User: The target is the RNA polymerase sigma-70 region 2 domain-containing protein from an Actinomycetes bacterium.

Target sequence: MPGDRLSATPHRCPGFVTDLVLRCADGEEEALGRLVDLFLPWVLGVVGEASSLMTDALAVEAFGRMWREAPGFDPKLGGAVAWVLEQARLTRVDTLRRGGLRSATAGD

Starting nanobody, numbered sequentially along the chain: EVQLVESGGGLVQAGESLRLSCAASGSISNAILVGWYRQPPGKQREGVAAIGDDDETIYAESVKGRFAISKANAKNTVYLQMNSLRPEDTAVYYCKVFRGDDSYWGQGTQVTVSS

Predicted structure:
Amino acid sequence: MPGDRLSATPHRCPGFVTDLVLRCADGEEEALGRLVDLFLPWVLGVVGEASSLMTDALAVEAFGRMWREAPGFDPKLGGAVAWVLEQARLTRVDTLRRGGLRSATAGD
Amino acid sequence: EVQLVESGGGLVQAGESLRLSCAASGSISNAILVGWYRQPPGKQREGVAAIGDDDETIYAESVKGRFAISKANAKNTVYLQMNSLRPEDTAVYYCKVFRGDDSYWGQGTQVTVSS
Repeated sequence: MPGDRLSATPHRCPGFVTDLVLRCADGEEEALGRLVDLFLPWVLGVVGEASSLMTDALAVEAFGRMWREAPGFDPKLGGAVAWVLEQARLTRVDTLRRGGLRSATAGD
Repeated sequence: EVQLVESGGGLVQAGESLRLSCAASGSISNAILVGWYRQPPGKQREGVAAIGDDDETIYAESVKGRFAISKANAKNTVYLQMNSLRPEDTAVYYCKVFRGDDSYWGQGTQVTVSS
């Protein structure tokens, strides 16, 4: 690789959602609250497809996941909004996997 | 204090298209997130499509490939093109502008898709 050290990023600061995820990674609880304000209707839509009865609990789980996983967020790999929604999608997948496991093992 | 006015809703048959518009009374150039949300009958309001301040777009899984959001920066207007409509897309559609500490909702426009 050539040793090019020139700045390739003209952006002065990250987008607002990117900043919130990075601040969550730094332990700022207020940043998680702002993610809830922005994304709760999105998260409810995603997790509600798994279970209408457990939608609120699944939403809490999804934001908890965002908190725990924020240190692994890399803005060079994708946008923060997509990342936030992927955490909700992963919560949905885990729920469906657990539900399928319960049905298979709950013989009667 | 930004007023949002949605338009373009109506009654259509399954498979048809609609285009929703959301006109803002003030600048939305500094909005963090501008988007479309919907409330189906008897359900909670859910996100449909949104566009951020860096022009990143997102879509609910149920509308990917069928709906397209766009923004006219200089016109303070956001659009939602809805193609291949299904009865389950029936809802009141709301525009929302999120500007940090403040957020603003429109009054909503009804979309009804009959089979």

Advisor: The structures here are all computed models, so each effect on binding is a prediction rather than a measurement.

User: After D53->E in CDR2, how well does this binder bind?

Advisor: Probably far better than before. D53 only grazes the target's G15 and F16, whereas E53 rests against both and hydrogen bonds to the F16 backbone. The extra methylene plausibly brings the carboxylate within reach in this setting. Binder F98 also gains contact with F16, while binder E56 loses target V81. This mutant becomes the template.

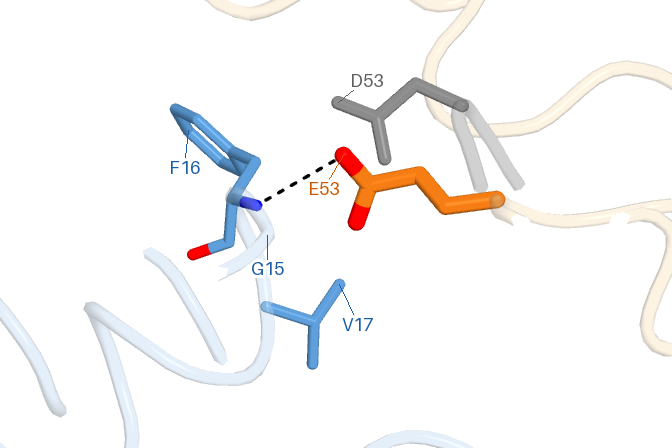
D53->E beside target G15, F16 and V17, with the old side chain gray, the new one orange and target residues blue. Only one of the repeated predictions is pictured each time, with dashes for its possible hydrogen bonds; the description keeps to bonds found in a majority of the models.

User: Determine whether D101->A in CDR3 retains, exceeds or falls short of the template's binding.

Advisor: It is predicted to fall short. Both aspartate and alanine sit at the fringe of target R34, and binder F98 loses its contact with target F16. A polar side chain may suit this spot near an arginine better than a methyl group, though the contacts say little. The template stays.

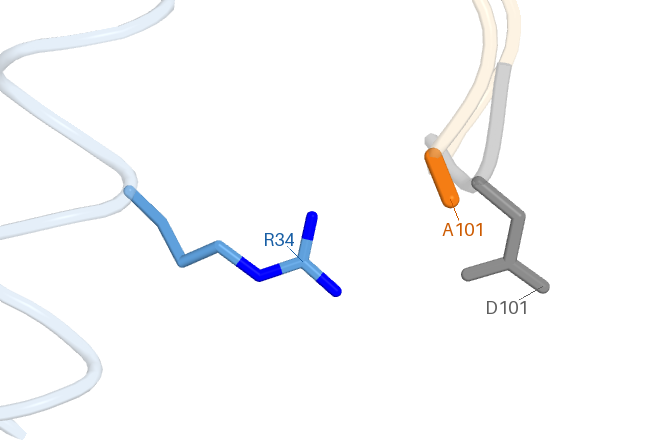
D101->A near target R34.

User: Would ordering D101->S give me a better binder than I have now?

Advisor: No, the prediction is an equivalent binder. Serine, like aspartate, only brushes target R34. Together with the alanine result, this suggests that polarity is useful at binder position 101 but a negative charge is optional. The template keeps D101.

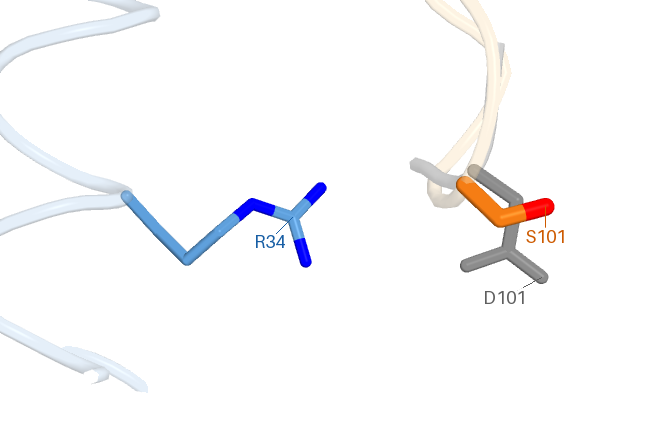
D101->S near target R34.

User: How well does it bind after N30->S in CDR1?

Advisor: Probably about as well as before. Neither side chain makes lasting contact with the target, so exchanging one small polar residue for another has little to act on. N30 stays.

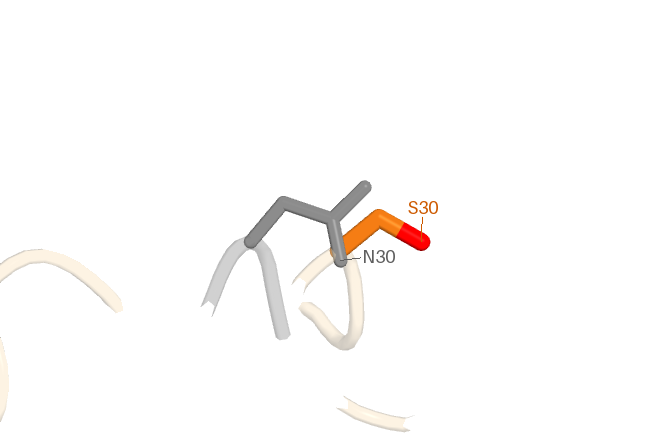
N30->S, with no target residue close enough to draw.

User: Does G52->F in CDR2 retain, exceed or fall short of the template's binding?

Advisor: It exceeds it by a large predicted margin. Glycine has no side chain and makes no stable contact, but the phenylalanine ring settles against target V17, F39 and V81. Covering this hydrophobic patch is the likely source of the gain. Binder E56 also recovers V81, although binder E53 no longer rests against target F16. This mutant is the new template.

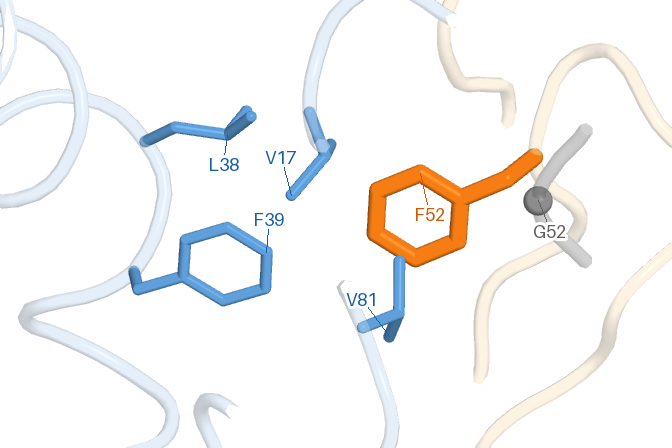
G52->F with target V17, L38, F39 and V81.

User: Would ordering I32->F + F52->V + K96->D + G100->A give me a better binder?

Advisor: No, it is predicted to be a far worse one. The binder shifts on the target. In CDR1, F32 spreads from the target's F16 onto V17, L38 and V81, while V52 keeps only V81 of the patch that the ring covered. In CDR3, position 96 reverses its charge and goes from grazing target L38 to grazing W42, and A100 touches F16 instead of bonding to R34 through its backbone.

In the framework, binder Q44 gains a hydrogen bond to target D56, but binder Y37 loses both its packing and its hydrogen bond with target W42. Binder E56 also leaves V81. No single replacement can be blamed, and none is kept.

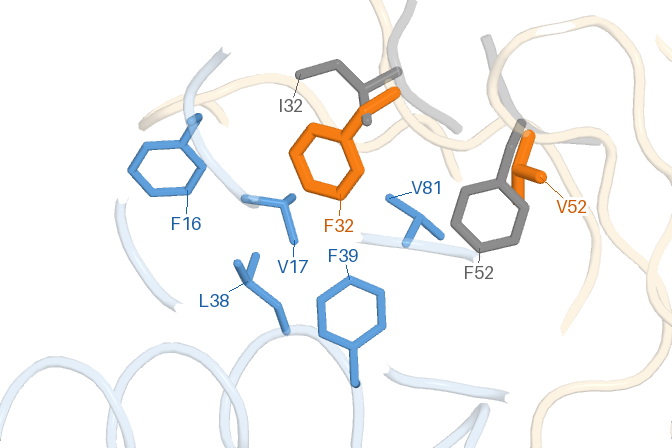
I32->F + F52->V with target F16, V17, L38, F39 and V81, the old binder overlaid on the new pose.

User: After E56->I in CDR2, how well does it bind?

Advisor: Probably less well than before. Isoleucine touches target V81 just as glutamate does, but its neighbors rearrange. Binder F52 trades target V17 for L38, and binder E53 regains F16 and bonds to the V17 backbone. Meanwhile binder Y37 loses its hydrogen bond to target W42, and binder I58 loses V81. A branched, nonpolar side chain may fit poorly where glutamate can offer hydrogen bond acceptors. E56 stays.

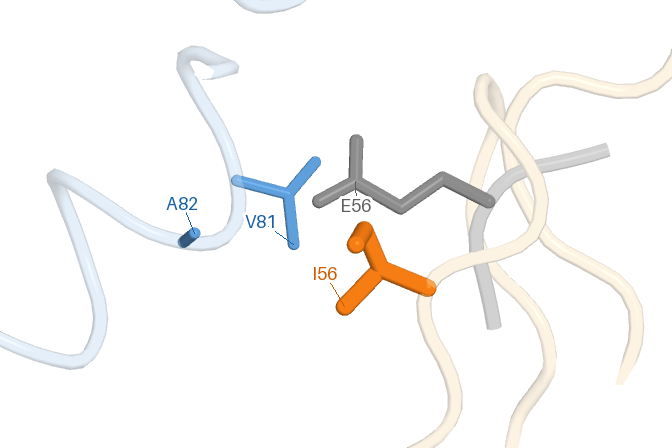
E56->I beside target V81 and A82.

User: Determine whether I32->N in CDR1 retains, exceeds or falls short of the template's binding.

Advisor: It falls short in the prediction. Asparagine lies against target F16 as isoleucine does, binder Q44 gains a hydrogen bond to target D56, and binder F98 gains contact with target D37. These contacts do not explain the decline. The template is unchanged.

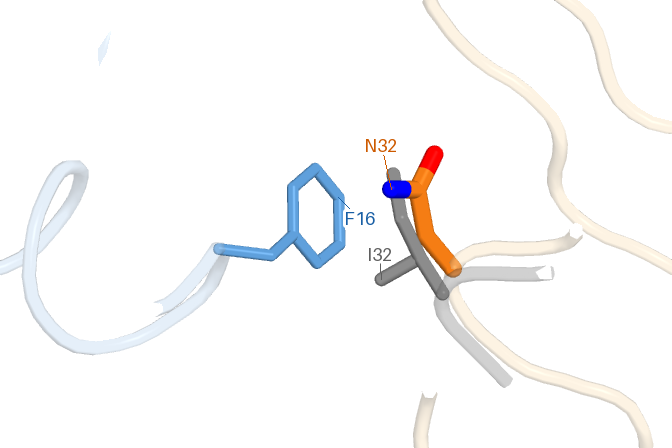
I32->N beside target F16.

User: Would ordering I32->N + E53->D + I58->T + F98->D give me a better binder than I have now?

Advisor: Yes, a better binder is predicted. N32 still touches target F16. D53 keeps the hydrogen bond to the F16 backbone and also nestles against G15 and F16, so the shorter acid can reach in this setting. In CDR2, T58 covers target W42, V81 and L85 just as isoleucine does. In CDR3, D98 gives up F16, keeps L38 and forms a salt bridge with target R34.

Binder D54 also gains target G15, and binder E56 gains G79 and a hydrogen bond to the A80 backbone. The new polar interactions are a plausible explanation, but the credit belongs to the combination, especially as I32->N alone is predicted to hurt. All four replacements enter the template.

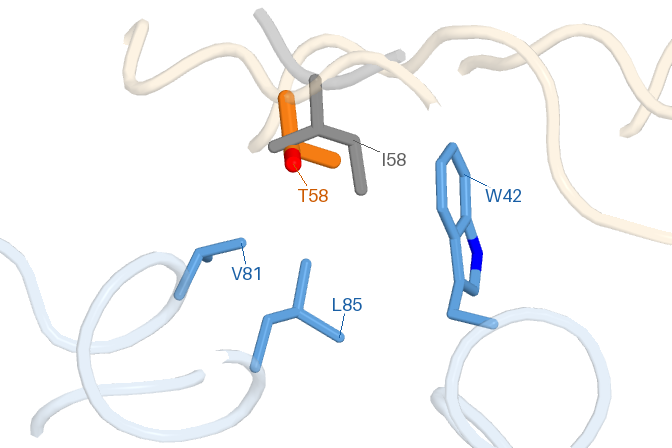
I58->T, one of this mutant's replacements, with target W42, V81 and L85.

User: How well does it bind after N32->Y?

Advisor: Probably about as well as before. Tyrosine leans on target F16 as asparagine does, so the larger ring finds no new stable partner, and binder D98 loses contact with target L38. The template keeps N32.

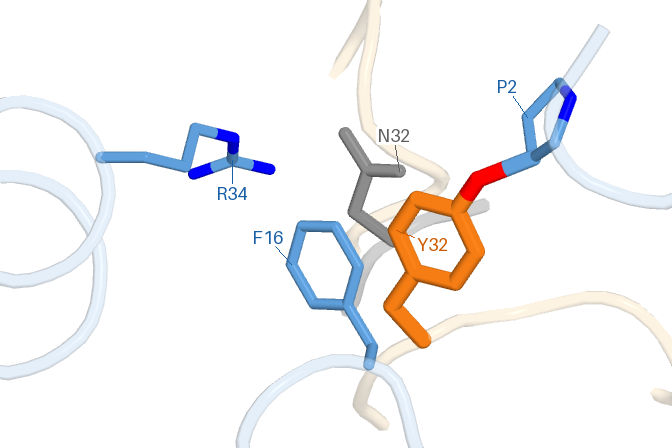
N32->Y with target P2, F16 and R34.

User: Does D53->V retain, exceed or fall short of the template's binding?

Advisor: It is predicted to fall far short. Aspartate fits against target G15 and F16 and bonds to the F16 backbone, whereas valine only skims F16 and has no side-chain atom that can hydrogen bond. Binder E56 also loses its bond to the target's A80 backbone. Position 53 appears to need an acceptor that reaches the target's main chain, so D53 stays.

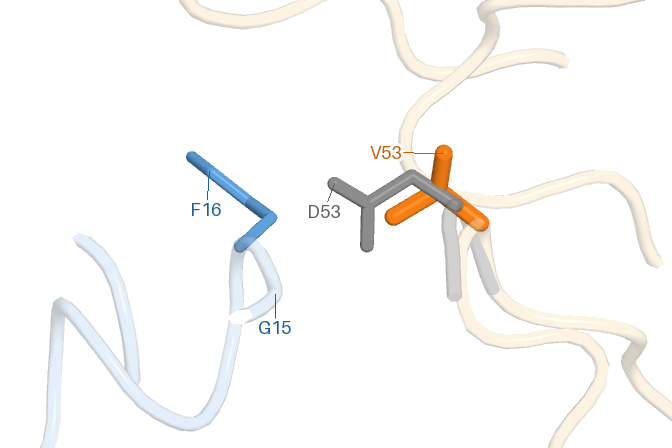
D53->V beside target G15 and F16.

User: Would ordering F52->V on its own give me a better binder?

Advisor: No, the models point to a worse binder. Valine holds on to target V81 but loses V17 and F39. Binder D54 also comes away from target G15, and binder T58 from L85. Being hydrophobic is apparently not enough here, since the side chain must also be large enough to span the patch. F52 stays.

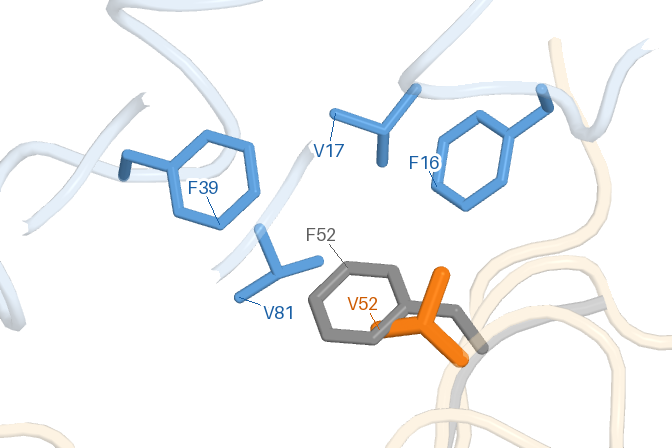
F52->V with target F16, V17, F39 and V81.

User: After G100->W in CDR3, how well does it bind?

Advisor: Probably about as well as before. The glycine's backbone hydrogen bond to target R34 disappears, and tryptophan finds no lasting contact in return. That suggests the bond is dispensable and that there is room for bulk here. The template keeps G100.

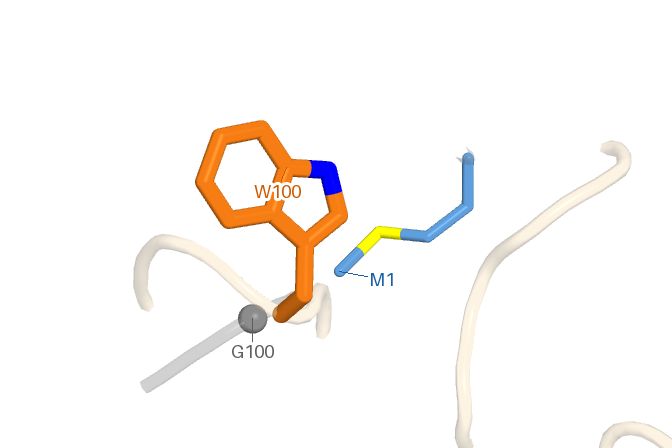
G100->W near target M1.

User: Determine whether K96->S in CDR3 retains, exceeds or falls short of the template's binding.

Advisor: It falls far short in the prediction. Lysine only brushes target D37 and L38, yet with serine, which makes no stable contact, the binder adopts a different pose. Such light contacts do not explain so large an effect. The lysine may support the shape of CDR3 or complement the negative charge of D37. The earlier mutant containing K96->D also moves, though it carries other replacements. K96 stays.

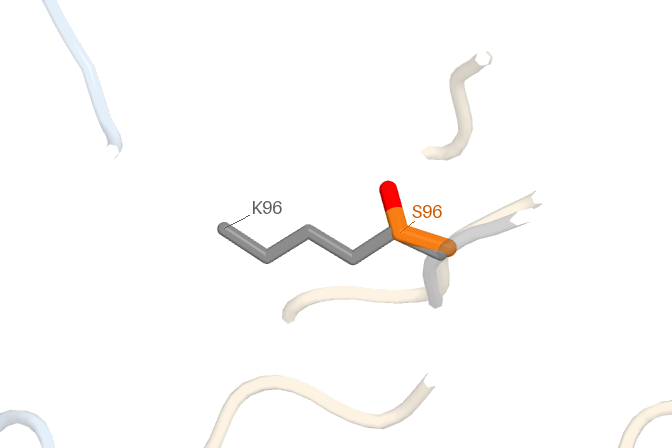
K96->S with the old binder overlaid on the new pose and no target residue close enough to draw.

User: Would ordering E56->M give me a better binder than I have now?

Advisor: No, it is expected to bind less well. In this template, E56 lies against target G79 and V81 and hydrogen bonds to the backbone of A80, V81 and A82. Methionine keeps only the V81 contact, while binder D54 loses target G15 and binder T58 loses L85.

Those target residues begin a helix, where exposed backbone NH groups typically welcome a carboxylate. Methionine has a similar length but is a poor acceptor, which probably explains the loss. E56 stays.

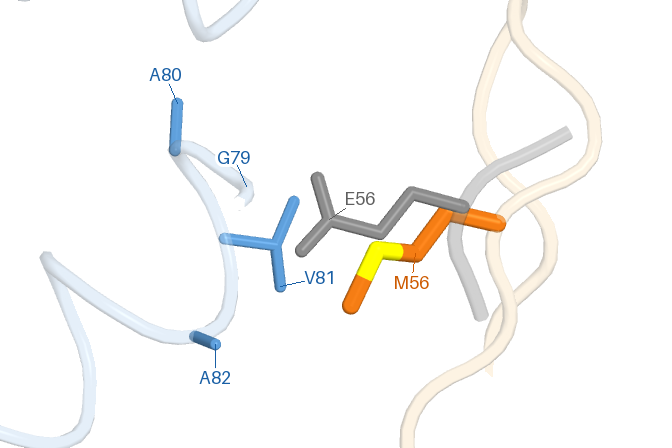
E56->M with target G79, A80, V81 and A82.

User: How well does it bind after D53->H + E56->F + T58->N + D98->Y?

Advisor: Probably far less well than before. H53 loses hold of target G15 and F16, F56 keeps V81 but none of the backbone bonds, and N58 loses V81 and only grazes W42 and L85. Y98 lies against target F16, D37 and L38 but cannot form the salt bridge with R34, and binder G100 loses its bond to that arginine too.

In return, binder D101 pairs with R34, binder K96 bonds to the target's D37 backbone, and binder L33 touches L38. The individual effects cannot be separated, but the outcome fits the predicted cost of removing either acid at 53 or 56 alone. The template stays.

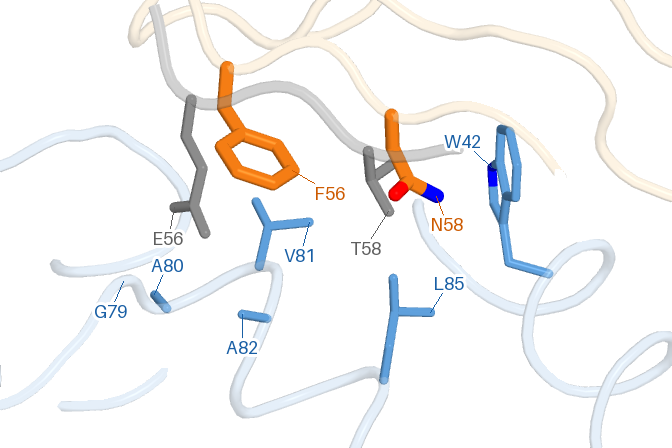
E56->F + T58->N with target W42, G79, A80, V81, A82 and L85.

User: Does N32->R retain, exceed or fall short of the template's binding?

Advisor: It is predicted to retain it. Arginine still touches target F16 but brings a positive charge close to target R34, and binder D98 loses both its salt bridge with R34 and its contact with L38. In the framework, binder E61 gains a salt bridge with target R92 while approaching the like-charged target E49. The changes may offset each other, or the D98 salt bridge may matter only modestly. N32 stays.

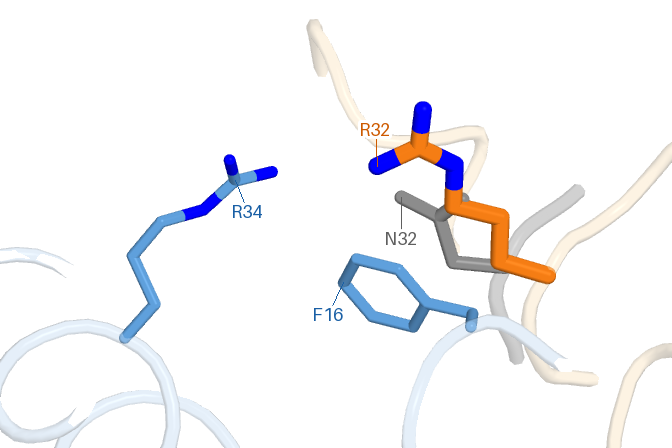
N32->R with target F16 and R34.

User: Which design is best overall?

Advisor: The current template, which differs from the start by I32->N + G52->F + I58->T + F98->D, with position 53 back at aspartate. It is predicted to bind far better than the starting nanobody, and its interface is modeled with confidence.

Its sequence is: EVQLVESGGGLVQAGESLRLSCAASGSISNANLVGWYRQPPGKQREGVAAIFDDDETTYAESVKGRFAISKANAKNTVYLQMNSLRPEDTAVYYCKVDRGDDSYWGQGTQVTVSS

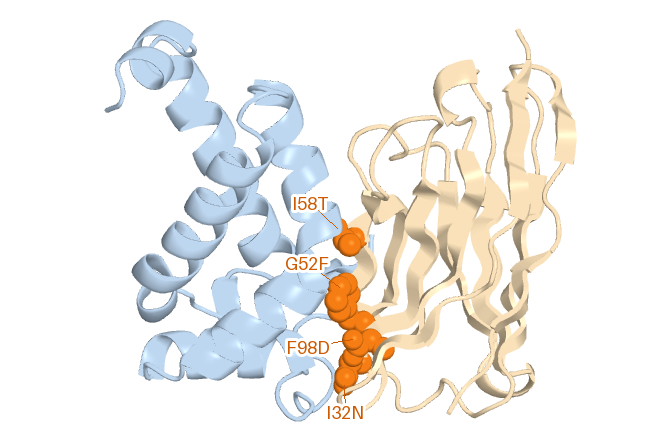
The whole final complex, with the target pale blue, the binder pale orange and side chains that differ from the start shown as orange spheres.

User: What does this target want from a binder?

Advisor: The predictions favor a CDR2 that combines a large hydrophobic side chain with acids that reach the target's backbone. Binder F52 spans target V17, F39 and V81, which glycine and valine cannot do. An aspartate or glutamate at binder position 53 bonds to the F16 backbone, with the suitable length depending on its surroundings, and binder E56 meets the backbone of A80 to A82.

Beside this core, binder Y37, A50 and T58 cover target W42, with Y37 adding a hydrogen bond, although none of them is tested alone. Binder D98 pairs with target R34, but its separate contribution is uncertain. The models also favor keeping lysine at binder position 96, despite its light contact, and a polar residue at 101. Positions 30 and 100 tolerate the replacements tried, and position 32 accepts asparagine, tyrosine or arginine against target F16 in the final design.

The predictions argue against shrinking F52, putting nonpolar side chains at 53 or 56, and removing K96.